Engineer: An aspartate sits in a loop beside a helical patch on our target, a DUF4440 domain-containing protein from Kineosporiaceae. The binder is a nanobody, and both chains are numbered sequentially.

Target: MTPCRHVLDPAAPDVGPADLDDVVARELALLDPAVRRSRARLEQLLDERFTEVGASGRTYDRGAVVALLLDEGATAAVPVADVEAAAVAPGAVLVTYLSDPAHRPARRSSLWRRGPDGWRLRHHQGTSVPGPDV

Starting nanobody: QVQLVESGGGSVQAGGSLRLSCAASGYTGRILLIAWFRQAPGKGDERVAVIYPILGWTNYADSVKGRFTISQDNAKNTVYLQMNSLKPEDTALYYCASTSLNRNGELVTNWGQGTQVTVSS

Co-folded model of the target and the binder:
């Protein structure tokens, strides 16, 4: 029997499998350089009260993350592994994954909230994983 | 099991048009993104277009912007690449890839075998 990585919660009956797909698609879009260069698309994906703790431990609000991403000049999407999406409360999905597993791996957690215009990222946190030589 | 089959490749003269198709089958969940890639002889792969069906978003490489259009049919089982104003530099093996979640919640990317496009002067 294969365990389900779509973790549904009886206390979150408004979140179904289609919502989990939607949230994961949005997480992947945030990794796409074309999306990361677009203020309009970033503002559609990030909640007004968005906060982030970066893999280095630095903290950012929505405006700071948008400014950082618009200035970074990324040209390639960062690969990911071990993606899991779980309904954790009404209108709330937690996504976890490993980013950049071959180069600078980090464990990532993203809390998404259902808003009037779709799912938006409320909080993101990354934690660096020690590299192969550490 | 997800399968992707490309079609519509062939030879055309510069300035011509081709429409590539990527027929997808065997999905157990929704497609999160579909992209067209090309590989020219002696070069690395280039993503020329991507569609995020759930979001309704498309993006293009600068080299094809304004000339190529990615789209999806009403049944959501075929993705197209309309290629207009073709140039000899567009000669490549074109292949599609899709990313979806499987029943275990794992991201899976499936690749097609590709279809050859040759643009002559």
């Amino acid at each position: 029997m294969t365990p389900c990585r779509h973790v549904l919660d009886p206390a979150a009956p408004d979140v179904g499998p289609a919502d989990l797909d939607d949230v994961v698609a949005r997480e992947l879009a945030l990794l796409d350089p074309a999306v990361r260069r677009s203020r309009a698309r970033l503002e559609q994906l990030l909640d007004e009260r968005f906060t982030e703790v970066g893999a280095s431990g630095r903290t950012y609000d929505r405006g700071a993350v948008v400014a950082l991403l618009l200035d970074e000049g990324a040209t390639a999407a960062v690969p990911v592994a071990d993606v899991e999406a779980a309904a954790v409360a009404p209108g709330a999905v937690l996504v976890t994954y490993l980013s950049d597993p071959a180069h600078r791996p980090a464990r990532r957690s993203s809390l998404w909230r259902r808003g009037p215009d779709g799912w938006r990222l409320r909080h993101h946190q990354g934690t660096s994983v020690p590299g192969p030589d550490v | 099991q997800v399968q992707l089959v490309e079609s519509g490749g062939g030879s055309v003269q510069a300035g011509g048009s081709l429409r590539l198709s990527c027929a997808a089958s065997g999905y157990t969940g929704r497609i999160l993104l579909i992209a067209w890639f090309r590989q020219a002889p002696g070069k690395g792969d280039e993503r020329v277009a991507v569609i995020y069906p759930i979001l309704g978003w498309t993006n293009y490489a600068d080299s094809v912007k304004g000339r190529f259009t990615i789209s999806q049919d009403n049944a959501k089982n075929t993705v197209y690449l309309q290629m207009n104003s073709l140039k000899p530099e567009d000669t490549a093996l074109y292949y599609c890839a899709s990313t979806s979640l499987n029943r275990n919640g794992e991201l899976v990317t499936n690749w097609g075998q590709g279809t050859q496009v040759t643009v002559s002067s």

What meets that aspartate?

Analyst: Target Asp32 forms a salt bridge with the binder's framework Arg47 and a hydrogen bond with its Tyr52. Every structure and effect here is computed, from a model's assessment of the interface, rather than measured.

Engineer: Take p.Tyr52Lys/p.Ile54Leu/p.Leu107Gln. In CDR2, Tyr52 also rests on target Ala29, and Ile54 on target Asp21 and Asp22. CDR3's Leu107 meets target Leu28 and Val83.

Analyst: Predicted binding is far weaker, with no reliable pose. Losing an aromatic ring and putting an amide against hydrophobic residues could both contribute.

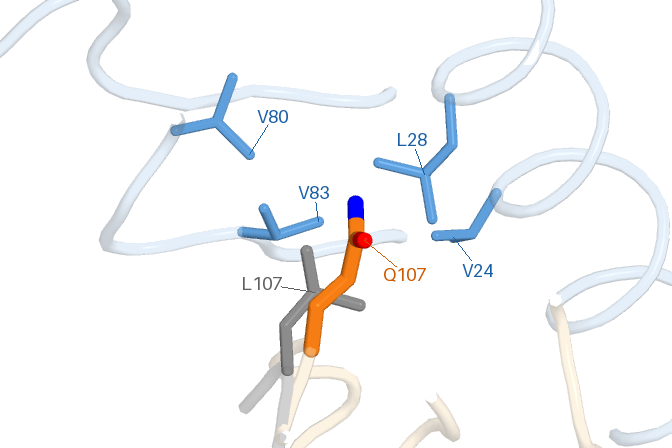
The p.Leu107Gln variant is overlaid on the earlier pose near target Leu28 and Val83, with the old side chain gray, the new orange and target residues blue. The close-ups each come from a single predicted structure, whose polar contacts are dashed; only those that persist from model to model count as bonds in the text.

Engineer: What about p.Leu33Tyr/p.Leu55Asn/p.Asn59Lys? CDR1's Leu33 grazes target Leu28. In CDR2, Leu55 lies against target Arg26, while Asn59 contacts target Ala34 and hydrogen-bonds to target Arg41.

Analyst: Computed binding goes down sharply, and the model cannot settle on a placement. Lysine near an arginine may be repelled, though crowding by tyrosine or lost leucine packing could also explain it.

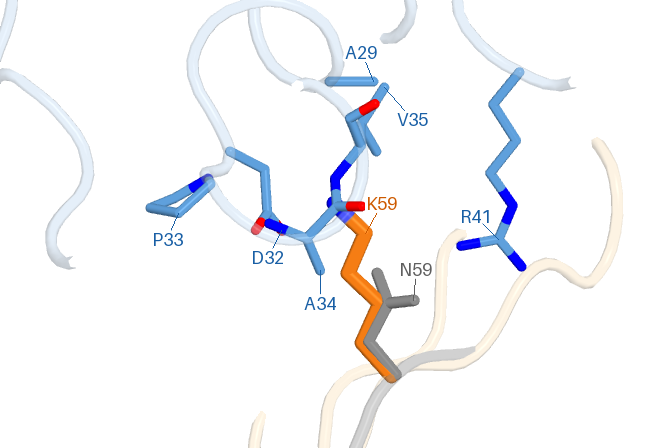
The p.Asn59Lys variant is overlaid on the earlier pose near target Ala34, Val35 and Arg41.

Engineer: And p.Leu33Ile/p.Asn104His? Besides Leu33's light touch on target Leu28, CDR3's Asn104 brushes target Arg5.

Analyst: The pair is predicted to be advantageous and becomes the current lead. Ile33 now packs against target Leu28, while His104 remains marginal. Isoleucine's earlier branching may fit better, but neither substitution is isolated.

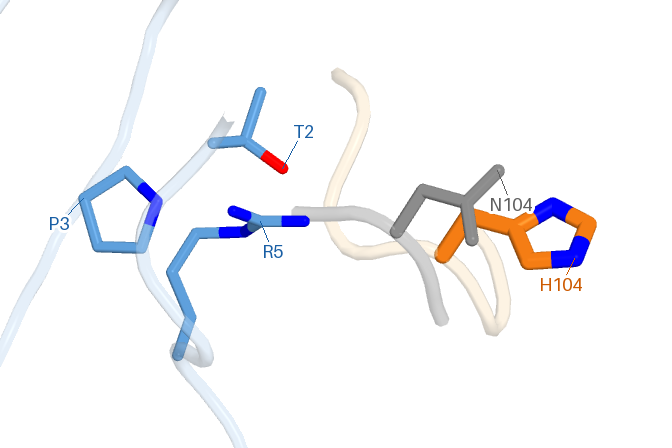
The p.Asn104His substitution appears with target Thr2, Pro3 and Arg5.

Engineer: Consider p.Trp57Gln/p.Asn102Tyr/p.His104Trp. CDR2's Trp57 covers target Ala29, Val35, Arg41, Gln44 and Leu45. In CDR3, Asn102 has no lasting contact and His104 skims target Arg5.

Analyst: Predicted binding is greatly reduced, and no dependable complex emerges. Glutamine probably cannot replace the broad indole surface, although the added CDR3 bulk may also interfere.

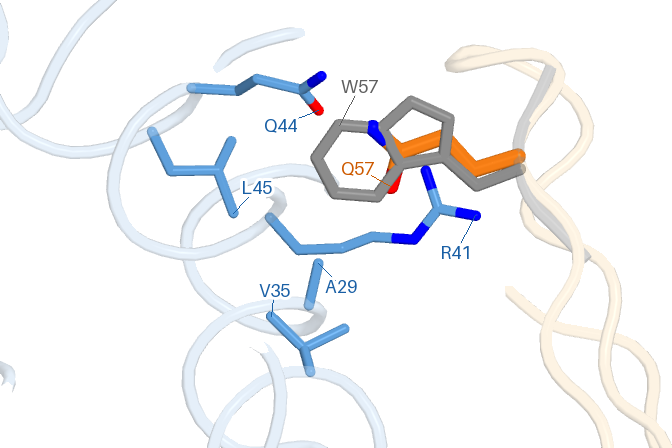
The p.Trp57Gln substitution appears with target Val35, Arg41, Gln44 and Leu45.

Engineer: How does p.Ile33Leu/p.Tyr52Ala/p.Thr58Val fare? Ile33 sits on target Leu28, Tyr52 on target Ala29 and Asp32, and CDR2's Thr58 just reaches target Arg41.

Analyst: It is predicted to be severely damaging. The nanobody docks differently: Leu33 meets target Asp21 and Ala25, Ala52 grazes target Leu28, and Val58 brushes target Thr2 and Cys4. Removing tyrosine's ring and hydroxyl may release an anchor.

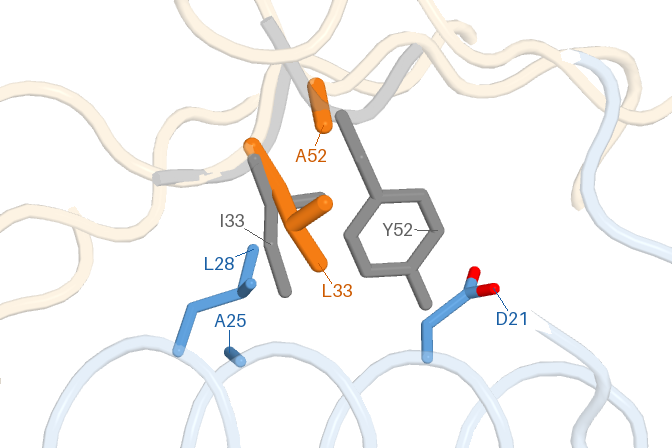
The p.Tyr52Ala/p.Ile33Leu substitutions appear near target Asp21, Ala25 and Leu28, with the old binder overlaid on the new pose.

Engineer: What of p.Ile33Val/p.Tyr52Val/p.Arg103His? Ile33 and Tyr52 start from those same contacts, and CDR3's Arg103 has no consistent partner.

Analyst: Predicted binding is much weaker, and the pose is unresolved. Valine shortens both contacting side chains and cannot hydrogen-bond to target Asp32, which may account for it.

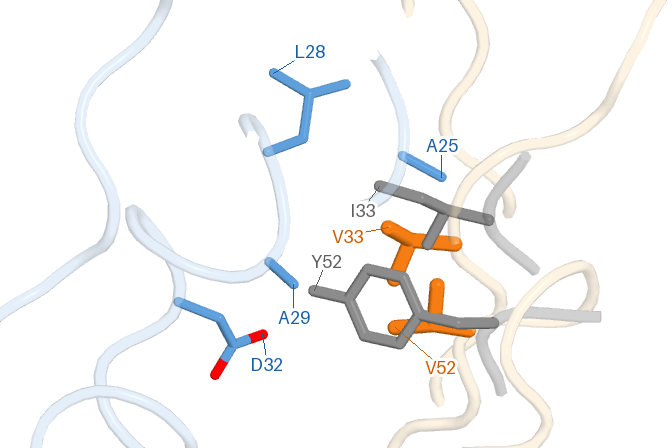
The p.Tyr52Val/p.Ile33Val substitutions appear with target Leu28, Ala29 and Asp32.

Engineer: And p.Leu55Ile/p.Thr99Ile? Leu55 packs against target Ala25 and Arg26, while CDR3's Thr99 makes no stable contact.

Analyst: This is predicted to diminish binding. Ile55 keeps both partners and Ile99 lightly touches target Leu28, so the contacts do not explain the loss.

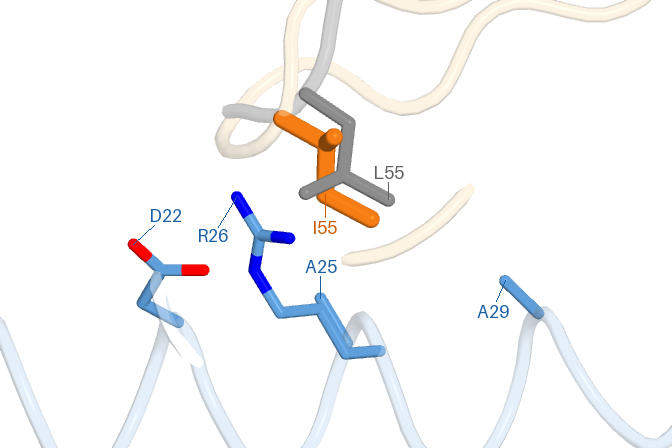
The p.Leu55Ile substitution appears with target Ala25 and Arg26.

Engineer: Take p.Ile54Val/p.Leu55Ser/p.Leu101Tyr. Ile54 rests on target Asp21 and Asp22, Leu55 on target Ala25 and Arg26, and CDR3's Leu101 grazes target Asp21.

Analyst: Computed binding goes down steeply, leaving no credible pose. Trimming neighbouring CDR2 side chains probably removes packing along the helix, and tyrosine may crowd it.

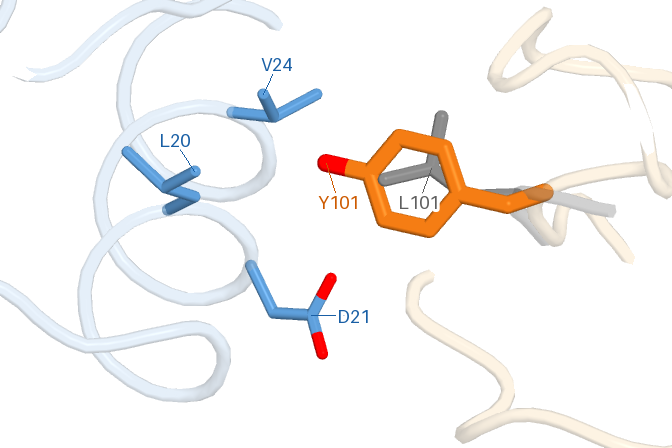
The p.Leu101Tyr variant is overlaid on the earlier pose near target Leu20, Asp21 and Val24.

Engineer: What about p.Asn59Leu/p.Arg103Glu/p.Gly105Ala? Asn59 contacts target Ala34 and hydrogen-bonds to target Arg41. Arg103 lacks a regular partner, and CDR3's Gly105 skims target Arg5 and Val83.

Analyst: Predicted binding is improved, making this the current lead. Leu59 gives up the hydrogen bond but packs on target Ala34 and Val35. Glu103 holds no contact, and Ala105 brushes target Cys4, Arg5 and His6. A hydrophobic side chain plausibly suits that alanine and valine, though the credit may be shared.

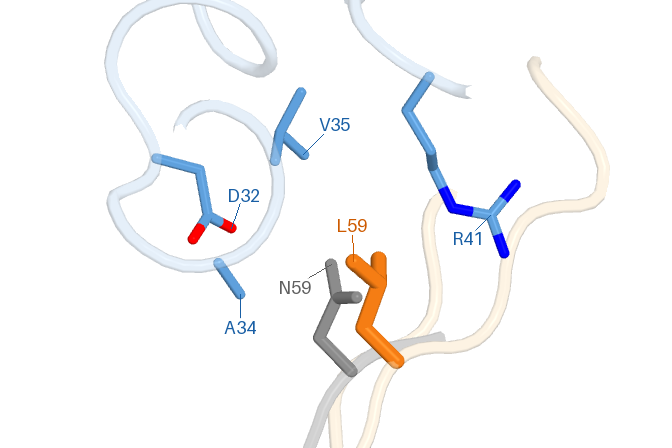
The p.Asn59Leu substitution appears with target Ala34, Val35 and Arg41.

Engineer: Consider p.His104Arg/p.Ala105Gly/p.Glu106Arg, all in CDR3. His104 grazes target Cys4, Ala105 has those light contacts, and Glu106 lies against target Thr2 and Pro3.

Analyst: The design is predicted to be tolerated, with about the same binding, so the current lead stays. Arg104 has no persistent contact, Gly105 skims target Val83, and Arg106 forms a salt bridge with target Asp82. That probably exposed pairing may only offset the lost packing.

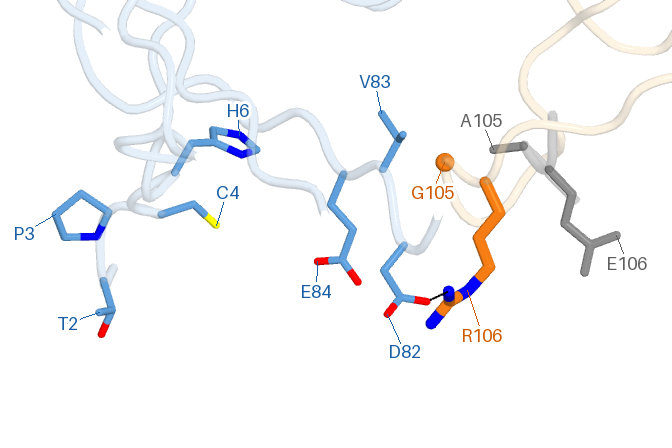
The p.Glu106Arg/p.Ala105Gly substitutions appear with target Thr2, Pro3, Asp82 and Val83.

Engineer: And p.Ile33Leu/p.His104Tyr? Ile33 packs against target Leu28, and His104 just reaches target Cys4.

Analyst: Predicted binding is weaker. The pose shifts, Leu33 loses steady contact, Tyr104 brushes target Pro3, and Leu55 picks up target Ala25. This fits a preference for isoleucine at 33, although position 104 again changes alongside it.

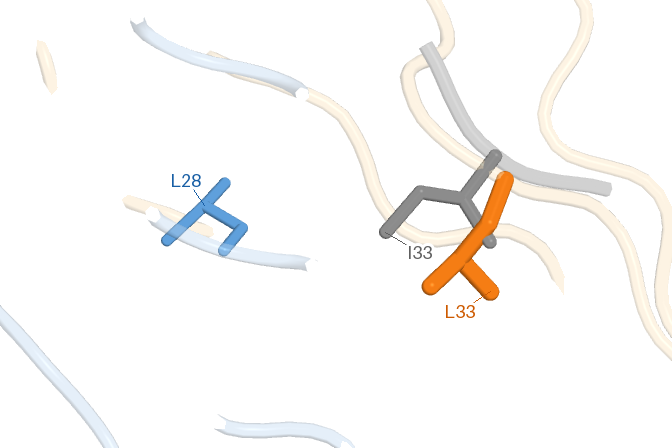
The p.Ile33Leu substitution appears with target Leu28.

Engineer: How about p.Tyr52Trp/p.Ile54Phe/p.Leu107Phe? Tyr52 meets target Ala29 and Asp32, Ile54 target Asp21 and Asp22, and Leu107 target Cys4, Val24, Leu28 and Val83.

Analyst: It is predicted to diminish binding greatly. Trp52 adds target Val35 but lacks the hydrogen bond to target Asp32. Phe54 adds target Ala25, Phe107 trades target Cys4 for Val80, and Leu59 loses target Val35. The larger rings may disturb the fit despite reaching new neighbours.

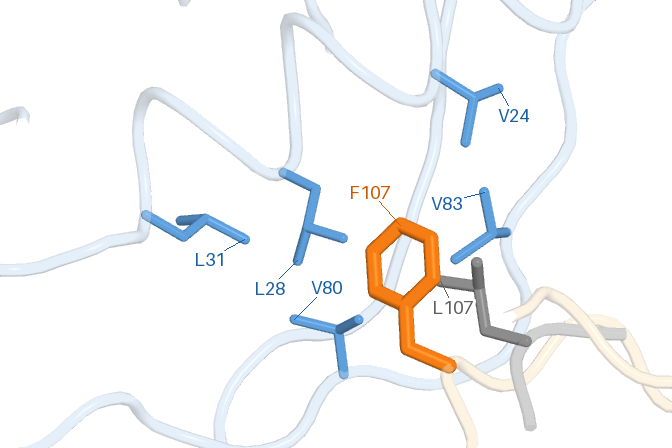
The p.Leu107Phe substitution appears near target Val24, Leu28, Val80 and Val83, with the old binder overlaid on the new pose.

Engineer: Take p.Arg30Pro/p.Ala105Gly/p.Glu106Arg. CDR1's Arg30 packs on target Asp21 and forms a salt bridge with it. Ala105 skims target Cys4, Arg5 and His6, and Glu106 rests on target Thr2 and Pro3.

Analyst: Computed binding goes up, and this becomes the current lead. Pro30 keeps the packing without the salt bridge, Gly105 grazes target Arg5 and Val83, Arg106 has no fixed partner, and Leu55 gains target Ala25. Proline might stiffen CDR1, but the contacts offer no clear explanation.

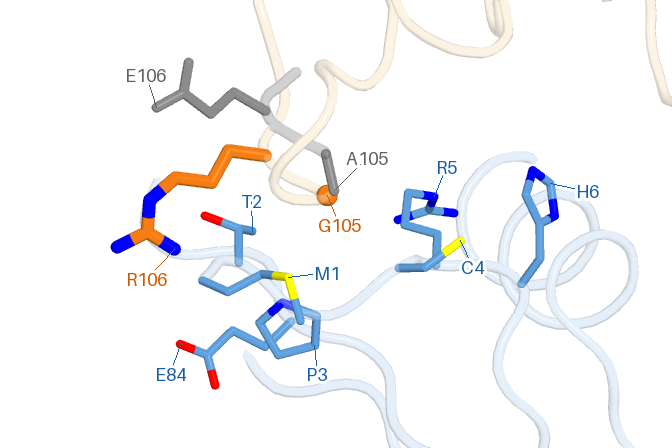
The p.Ala105Gly/p.Glu106Arg substitutions appear with target Thr2, Pro3, Cys4 and Arg5.

Engineer: What of p.Tyr52Val/p.Arg106His? Tyr52 still packs on target Ala29 and hydrogen-bonds to target Asp32, while Arg106 is unpaired.

Analyst: The pair is predicted to be highly damaging. Val52 holds no contact, and His106 brushes target Cys4. Ile54 gains target Ala25 as Leu55 loses it, and the binder's Leu32 leaves target Val24. Tyrosine's loss is the likelier cause, since Arg106 has little contact to lose.

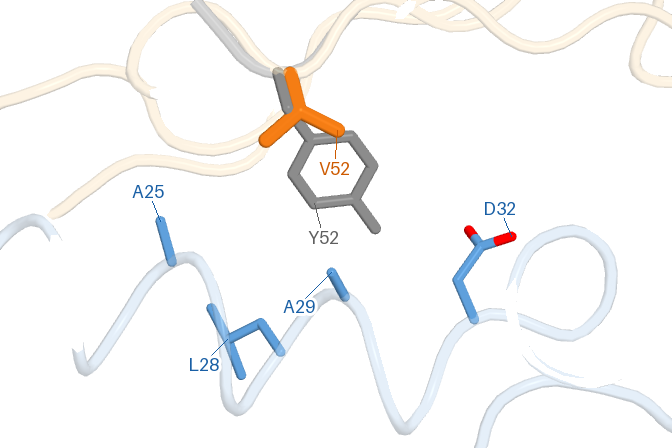
The p.Tyr52Val substitution appears with target Ala29 and Asp32.

Engineer: And p.Pro30Arg/p.Thr99Ser/p.Glu103Arg? Pro30 sits on target Asp21, Thr99 grazes target Leu28, and Glu103 grazes target Arg5.

Analyst: Predicted binding is essentially unchanged, so the current lead stands. Arg30 packs on target Asp21 with a backbone hydrogen bond, while Ser99 and Arg103 make no lasting contact. The binder's Leu32 gains target Asp21 and Ala25, and Trp57 gains target Ala29. Leu55 loses target Ala25, and Thr58 its backbone hydrogen bond to target Arg41. These shifts may cancel, and proline looks dispensable.

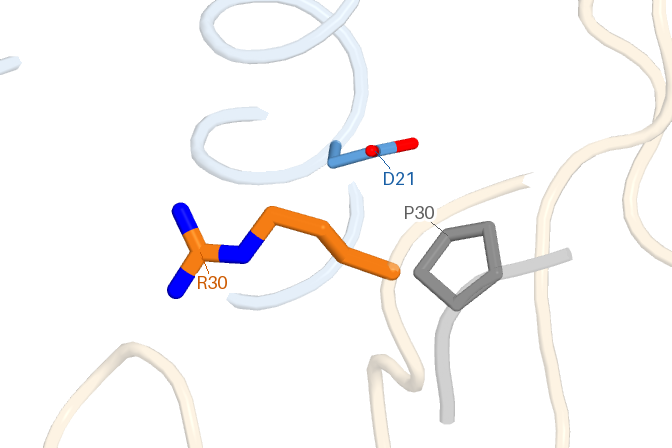
The p.Pro30Arg substitution appears with target Asp21.

Engineer: Which design comes out best overall?

Analyst: The one carrying p.Arg30Pro/p.Leu33Ile/p.Asn59Leu/p.Arg103Glu/p.Asn104His/p.Glu106Arg. Its predicted binding is far stronger than the starting nanobody's, with a confidently modelled interface.

Final nanobody: QVQLVESGGGSVQAGGSLRLSCAASGYTGPILIIAWFRQAPGKGDERVAVIYPILGWTLYADSVKGRFTISQDNAKNTVYLQMNSLKPEDTALYYCASTSLNEHGRLVTNWGQGTQVTVSS

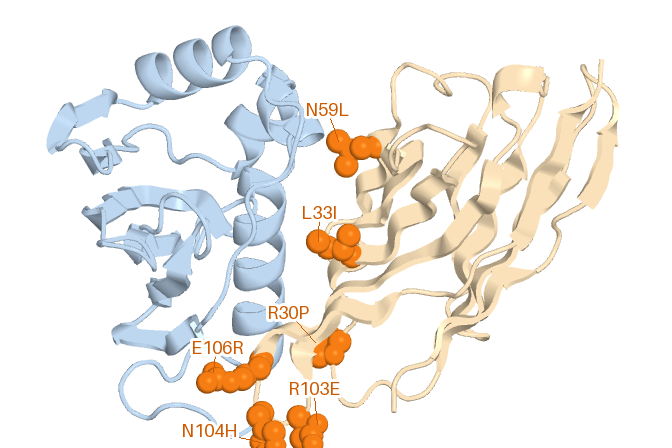
The final complex shows the target in pale blue and the binder in pale orange, with side chains that differ from the start as orange spheres.

Engineer: What does this target want from a binder?

Analyst: The predictions favor Tyr52 and Arg47 around target Asp32, and a broad Trp57 over target Val35, Arg41, Gln44 and Leu45. They favor aliphatic packing elsewhere: Ile33 and Leu107 on target Leu28, Ile54 and Leu55 along the helix from target Asp21 to Arg26, and Leu59 on target Ala34 and Val35. Binder positions 30 and 103 to 106 look more permissive, and a salt bridge there brings no assured gain.

They argue against replacing Tyr52, since every design that does so has far weaker predicted binding, and against making the packing residues smaller, polar or bulkier. Because substitutions come in groups, each single-position preference remains an inference.